The target is a MarR-type helix-turn-helix protein from Mycobacteriales, a member of a family best known for regulating transcription.

Target sequence: MSEDHEPWQSPVHRDLVAELLRMSRRKGLLPPSVGLEKSAFAILWVLSDGRPRTLRQLTEELELEQSTVNRQVNAAIKHGYLERFEVEDSLSKLIRPTDAGREAFRRDGLLRAERLEQVFADLAPGSPEALLHELRAFNDAYERTQDRHGAGQRDSKSDQRFKRGMV

The binder is a 118-residue nanobody, with this starting sequence: QVKLEESGGGLVQAGGSLRLSCAASGSVSRIYFMGWFRQAPGKEREFVADIFSNVDWPYYADSVKGRFTIYRDNYKNTVYLQMNSLKPEDTAVYYCNAIVVRGSQHYWGQGTQVTVSS

The two are predicted to dock like this:
């Protein structure tokens, strides 16, 4: 059999998709019985910039269905990681981390970083930097081609971060 | 290896203010947390405040919350502790602490004396 004679696509493209799927199927760097659930970690990561969010804002940033994010927020509140609070003159409540949420995020982050170091120690020297470089280049290219596609419409709000003079 | 140098301690009257600085050098890219502990004479070393190296998310001991502010300048690899409304109970040697990724390894500075007089 000749793997060089794929009749319909490049082996690199198929292998890349397969690797991306391998990564996406993992529940995270940590075993499910250790650390934060993936959803709690993702919400706390968004909130780690110190800015509370409405449910709608979290939904937009996480790119999930609002009913899904609402269930995730409610679960995290039940675990004591998040709280809702009211702001005068706002129809919507804001969501922020609790002290327990910050501590959980801190502990999980150290465990995740340690796991990453174990993985990287199994690779050739310089591999973490090379991987970061290529992933960043890929994401930048993806966003450039996505922005070109959206240029004919009032684009997604995420593109406003690239405007000069914002804040 | 991470090396930590504290500065900014001294003598101050109750109600006064001081700013402590801790400059990190060496393998600074591996630092995950920086923070402050303090030790009063005859007491155990206690946590004061810390902050992530990669996000702006400080945390404070209850005894200092509202009076102390921790912040960082990653450009200078330096963490600051702004201490306001100081009380005689804040008198202690203040130690800078850094936690690096591998094994949650701690590094400590030499300490800087803070003395708050009535």
């Amino acid at each position: 059999m000749s793997e060089d004679h794929e009749p319909w696509q490049s082996p690199v493209h198929r292998d890349l998709v397969a690797e991306l799927l391998r990564m996406s199927r993992r529940k995270g760097l940590l075993p499910p019985s250790v650390g934060l659930e993936k959803s709690a970690f993702a919400i706390l990561w968004v909130l780690s910039d110190g800015r509370p969010r409405t449910l709608r804002q979290l939904t937009e940033e996480l790119e999930l269905e609002q009913s899904t994010v609402n269930r995730q927020v409610n679960a995290a509140i039940k675990h004591g990681y998040l709280e809702r609070f009211e702001v005068e003159d706002s129809l919507s409540k804001l969501i922020r981390p609790t002290d327990a949420g910050r501590e959980a995020f801190r502990r999980d982050g150290l465990l995740r970083a340690e796991r990453l170091e174990q993985v990287f120690a199994d690779l050739a020297p310089g591999s973490p930097e090379a991987l970061l470089h290529e992933l960043r280049a890929f994401n930048d290219a993806y966003e450039r081609t996505q922005d070109r596609h959206g240029a004919g419409q009032r684009d997604s709000k995420s593109d406003q971060r690239f405007k000069r003079g914002m804040v | 290896q991470v090396k930590l140098e504290e500065s900014g301690g001294g003598l101050v009257q109750a109600g006064g203010s001081l700013r402590l600085s801790c400059a990190a050098s060496g393998s600074v890219s591996r630092i995950y947390f920086m923070g402050w502990f303090r030790q009063a004479p005859g007491k155990e070393r206690e946590f004061v405040a810390d902050i992530f190296s990669n996000v702006d998310w400080p945390y404070y001991a209850d005894s200092v919350k509202g009076r102390f502010t921790i912040y960082r300048d990653n450009y200078k690899n330096t963490v600051y502790l702004q201490m306001n409304s100081l009380k005689p109970e804040d008198t202690a040697v203040y130690y800078c602490n850094a936690i690096v990724v591998r094994g949650s390894q701690h590094y400590w500075g030499q300490g800087t004396q803070v003395t708050v007089s009535s």

The site is a mostly helical surface that takes in target residues L44, W45 and S48, P97 on a strand, and the stretch from D99 to E117. Both chains are numbered sequentially, with no antibody scheme. Every structure and binding change here comes from a model's prediction for each mutant, and nothing is measured. The starting design, which has no reliable predicted pose, is the first running best.

## Mutant 1: V55N

V55N underperforms the starting design in silico and is dropped. It makes a hydrophobic CDR2 position polar, but neither version docks convincingly, so there are no contacts to explain the difference.

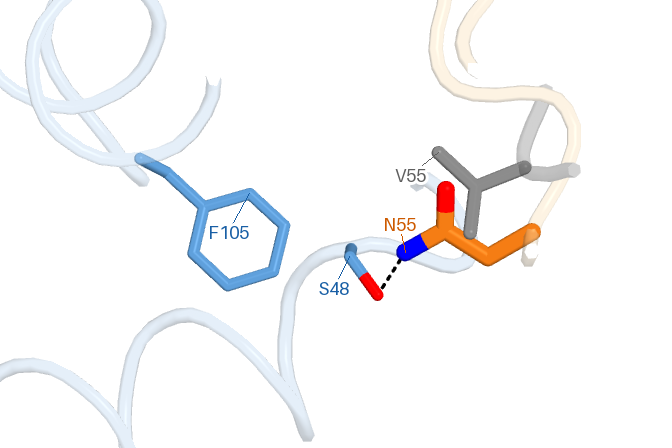
V55N near target S48 and F105, with the old side chain in gray, the new one in orange and target residues in blue. The close-ups each come from a single predicted structure, whose polar contacts are dashed; the text follows the consensus of the predictions, so the two can differ.

## Mutant 2: F52I

F52I outperforms the starting design in silico and becomes the running best. A credible pose now appears, with I52 in CDR2 resting against target R102 and R106. Arginine offers a hydrocarbon stem as well as a charge, and a compact aliphatic side chain may fit against those stems better than a rigid ring.

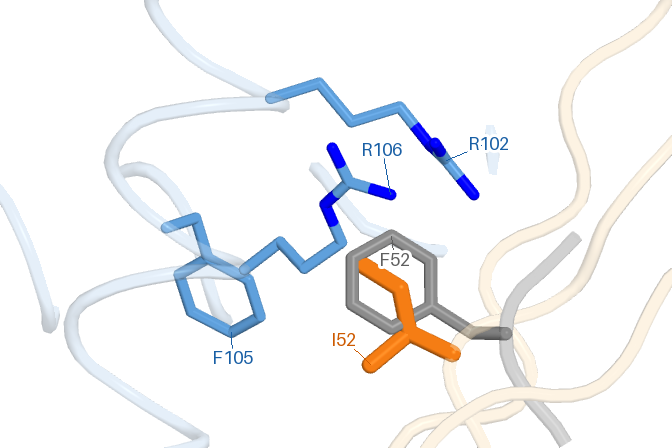
F52I with target R102, F105 and R106.

## Mutant 3: V55I

With V55I, the design underperforms in silico, so valine stays. In the running best, V55 nestles against target W45, S48 and F105, a largely aromatic patch. Isoleucine adds only one carbon, yet the pose becomes uncertain. Since asparagine also did worse, albeit in an earlier background, I infer that this spot wants something both nonpolar and small.

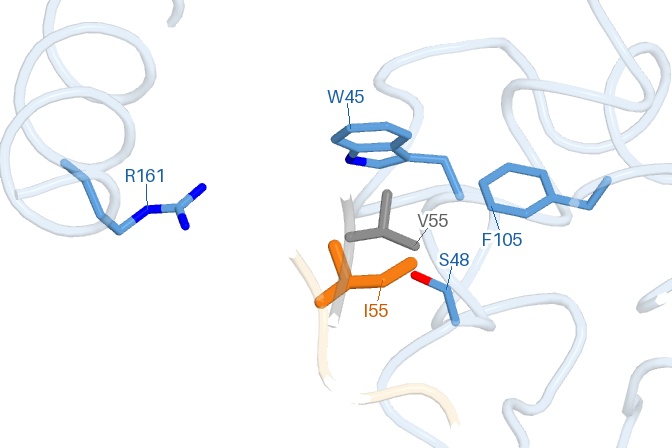
V55I with target W45, S48, F105 and R161.

## Mutant 4: Y59G

Y59G outperforms the running best in silico and is carried forward. The CDR2 tyrosine hydrogen-bonded to target D99 and lay against D99 and R102, whereas glycine only grazes R102. The gains are elsewhere: binder D50 picks up a backbone hydrogen bond to target R102, and framework K65 forms a salt bridge with target D99, though binder D62 also comes near that like charge. Removing the ring probably lets the neighbouring residues settle closer.

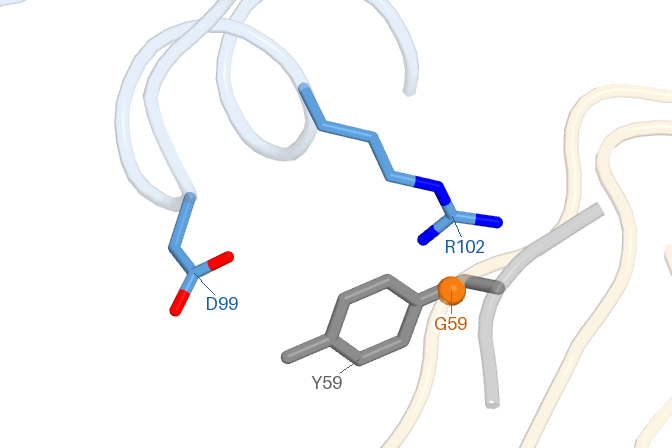
Y59G with target D99 and R102.

## Mutant 5: D50L and G103S

The pair D50L and G103S underperforms by a wide margin in silico and is discarded. D50 in CDR2 held target R102 through a salt bridge and a backbone hydrogen bond, while G103 in CDR3 brushed target E114. The mutant has no dependable pose. Leucine cannot pair with arginine's charge, which is a plausible cause, but serine may also restrict CDR3.

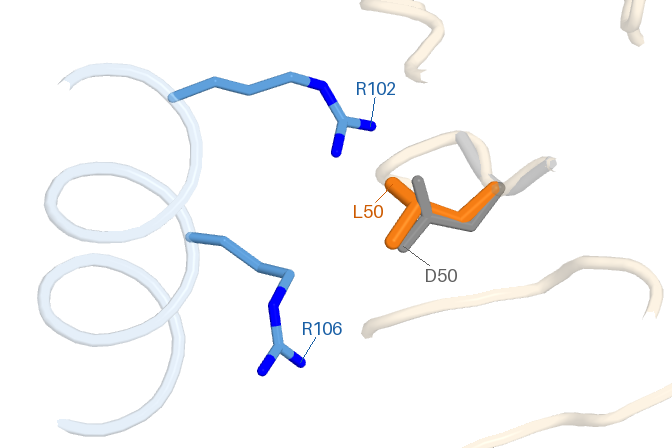
D50L, laid onto the earlier design's pose, with target R102 and R106.

## Mutant 6: R30K

R30K comes out about level with the running best in silico and is not adopted. Lysine preserves the salt bridge from this CDR1 position to target E117, so either positive side chain seems to serve. Elsewhere, binder D50 gains a salt bridge to target R106 and binder V101 loses its packing against E117.

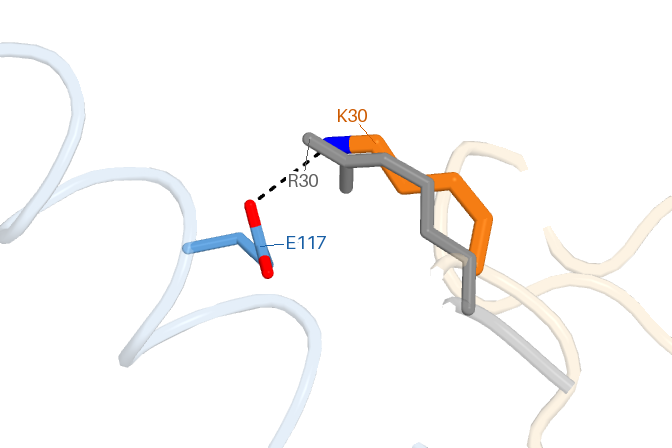
R30K with target E117.

## Mutant 7: R102P

The binder mutation R102P makes little difference in silico, and the arginine is retained. This CDR3 residue only skimmed target E114, E117 and Q118, while proline packs against E117. Binder G103 gains a backbone hydrogen bond to E114 and binder D50 a salt bridge to target R106, but binder R30 loses its bridge to E117. These changes may simply cancel.

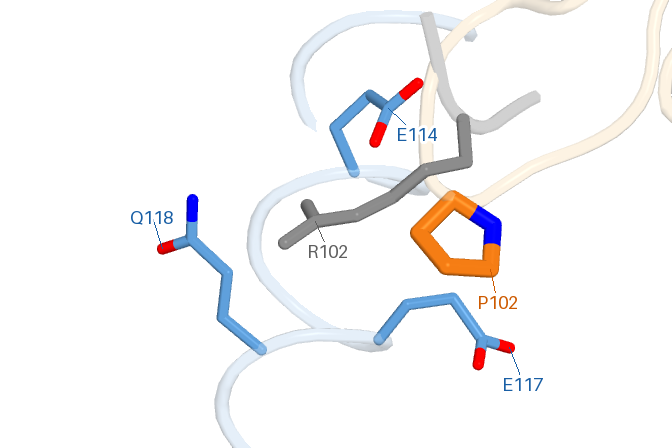
Binder R102P with target E114, E117 and Q118.

## Mutant 8: S53M and N54I

Together, S53M and N54I outperform the running best in silico, and both are kept. Position 53 in CDR2 has no persistent target contact as either serine or methionine. Next door, N54 just reached target W45, and I54 now packs against it, as suits a hydrophobic side chain beside an indole ring. Binder D50 also adds a salt bridge to target R106. The contacts point toward N54I, but neither mutation is tested alone.

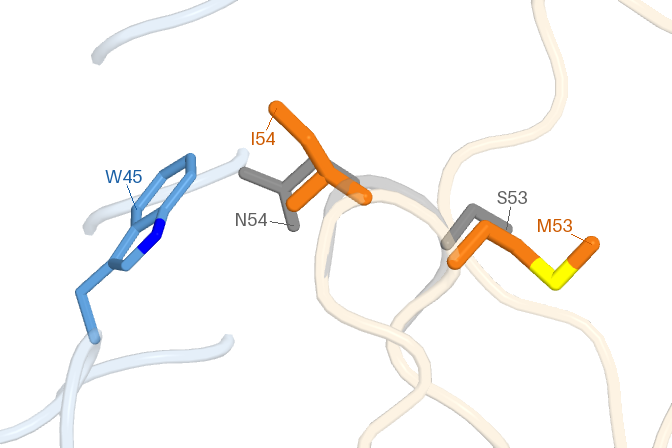
N54I and S53M with target W45.

## Mutant 9: D50S and V101Y

Combining D50S with V101Y gives a mutant that underperforms badly in silico and is set aside. D50 was bridging target R102 and R106, and V101 in CDR3 sat against target A113, E114 and E117. Afterwards the model finds no trustworthy pose. Serine removes the charge and tyrosine may crowd the helix, so either could be responsible.

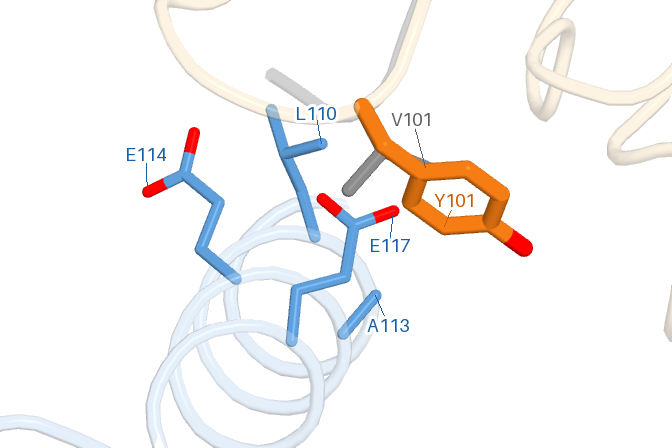
V101Y, laid onto the earlier design's pose, with target L110, A113, E114 and E117.

## Mutant 10: I51S

I51S underperforms in silico, leaving the running best as it is. Both side chains make only glancing contact with target R102. However, binder Y32 loses its hydrogen bond to the backbone of target G109, and binder D50 loses its backbone hydrogen bond to R102 and its salt bridge to target R106. This isoleucine at the base of CDR2 usually faces a nanobody's core, so it probably braces the residues that do the binding.

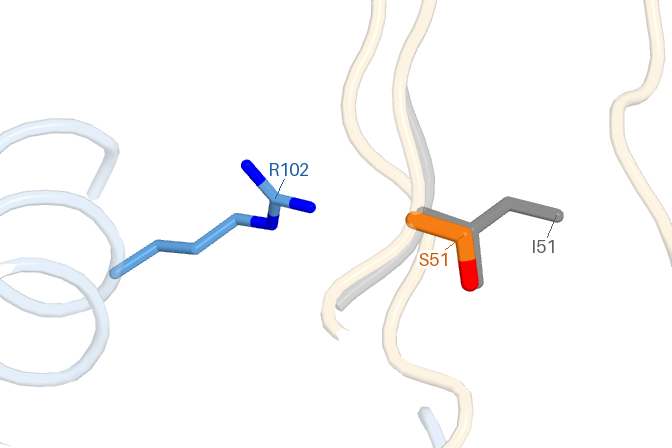
I51S with target R102.

## Mutant 11: Y32D

In silico, Y32D underperforms heavily and is rejected. The CDR1 tyrosine lay across target G109 and L110 and hydrogen-bonded to the G109 backbone. Aspartate makes no lasting contact, and binder R102 also loses a salt bridge it has with target E117 in the running best. A short, charged side chain seems ill suited to covering this nonpolar stretch of helix.

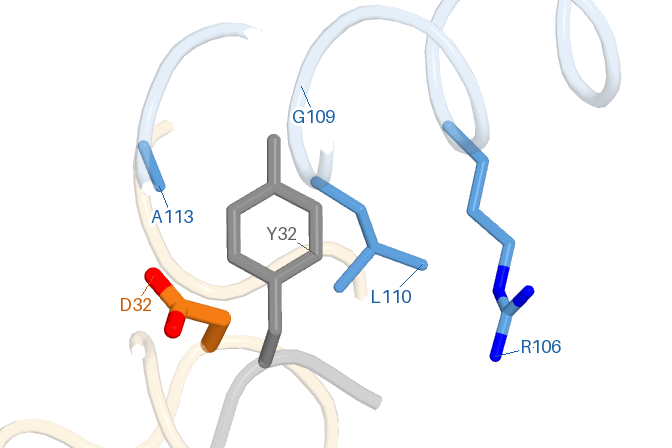
Y32D with target R106, G109, L110 and A113.

## Mutant 12: G59T

G59T sharply underperforms the running best in silico, so glycine remains. Threonine has no more hold on target R102 than glycine did. Meanwhile, binder D50 loses its salt bridge and backbone hydrogen bond to that arginine, and binder I52 stops packing against it. A new hydrogen bond from binder Y32 to the backbone of target L110 does not compensate. The branched side chain apparently disturbs the fit around R102.

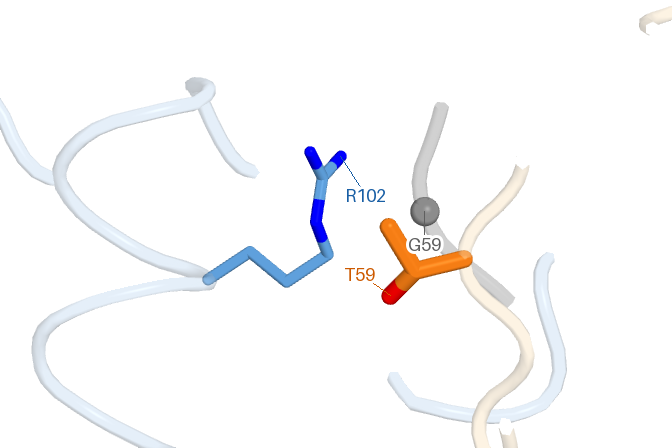
G59T with target R102.

## Mutant 13: G59D

The G59D mutant underperforms in silico and is not kept. Aspartate packs against target R102 and forms a salt bridge with it, but also approaches the like charge of target E103. Although binder D62 moves clear of target D99, the backbone hydrogen bonds linking binder Y32 to target G109 and binder D50 to R102 both disappear. With tyrosine, threonine or aspartate at 59, that D50 bond is absent, which suggests that leaving room here is worth more than a direct contact.

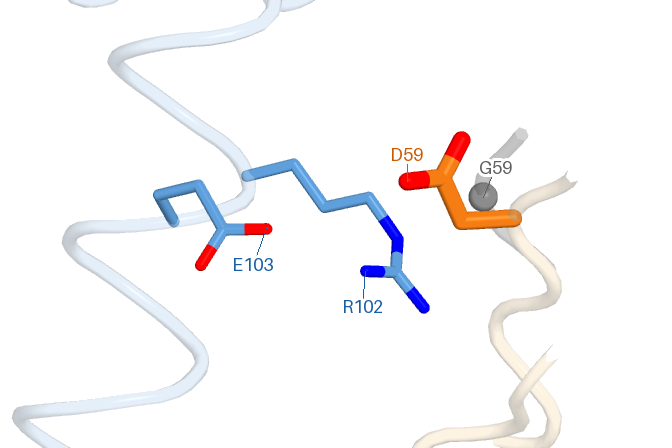
G59D with target R102 and E103.

## Mutant 14: Y32I and P58A

Y32I with P58A roughly matches the running best in silico, and neither is taken forward. Isoleucine gives up the contacts with target G109 but still packs against L110, now joined by binder S104. In CDR2, A58 keeps the backbone hydrogen bond that proline made to target R102. Set beside Y32D, this hints that nonpolar cover for L110 matters more than the tyrosine's hydrogen bond, though the paired mutation blurs the comparison.

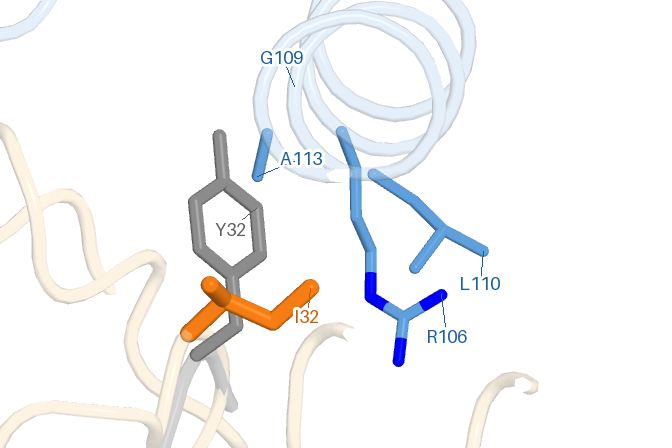
Y32I with target R106, G109, L110 and A113.

## Mutant 15: D50Q and S104Y

D50Q plus S104Y underperforms by a long way in silico and is dropped. D50 was paired with target R102 and R106, and S104 in CDR3 hydrogen-bonded to target E114. The mutant cannot be placed with confidence. Glutamine is polar but uncharged, and tyrosine is much bulkier than serine. Every mutant lacking D50 loses its pose, which implicates the charge, but each also carries a CDR3 mutation.

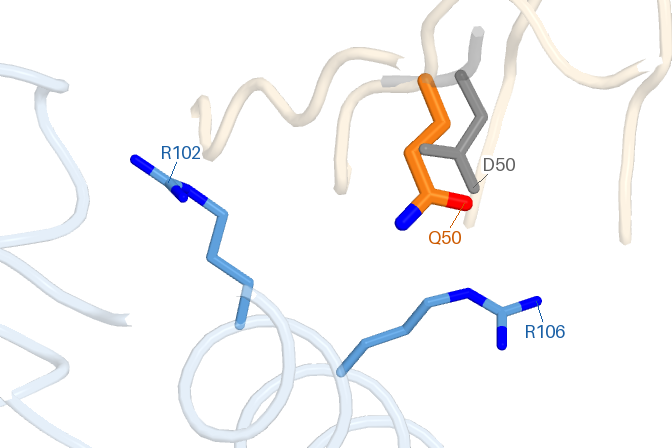
D50Q, laid onto the earlier design's pose, with target R102 and R106.

## The overall best design

Mutant 8, carrying F52I, S53M, N54I and Y59G, is the best of the run. It far outperforms the starting design in silico, although its predicted interface is only moderately confident.

Final sequence: QVKLEESGGGLVQAGGSLRLSCAASGSVSRIYFMGWFRQAPGKEREFVADIIMIVDWPGYADSVKGRFTIYRDNYKNTVYLQMNSLKPEDTAVYYCNAIVVRGSQHYWGQGTQVTVSS

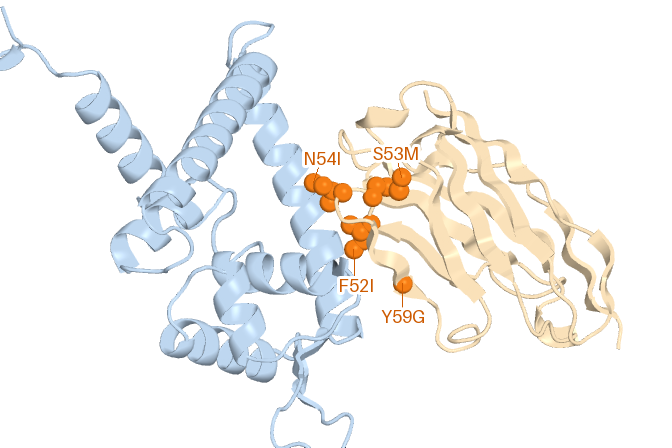
The final complex, with the target in pale blue, the binder in pale orange and the side chains that differ from the start as orange spheres.

## What this target wants

The predictions favor an interface carried mainly by CDR2 and centred on target R102 and R106. They favor an acidic side chain at binder position 50 to pair with those arginines, a compact hydrophobe at 52 to lie against them, isoleucine at 51 for support and glycine at 59 for room. Binder I54 and V55 cover the patch around target W45. W57, never mutated, packs against target L44, S48, P97, R102 and F105.

Further along the helix, the modelled interface uses binder F33 and a sizeable, largely nonpolar residue at 32 to cover target L110. Arginine or lysine at binder position 30 pairs with target E117, while binder V101 and S104 meet the surface around E114. Framework K65 pairs with target D99.

The predictions argue against a side chain at binder position 59, a larger or polar residue at 55, a small polar one at 51 and an acidic one at 32. Neutralizing D50 or putting tyrosine at 101 or 104 also looks risky, though those mutations were only tested in pairs.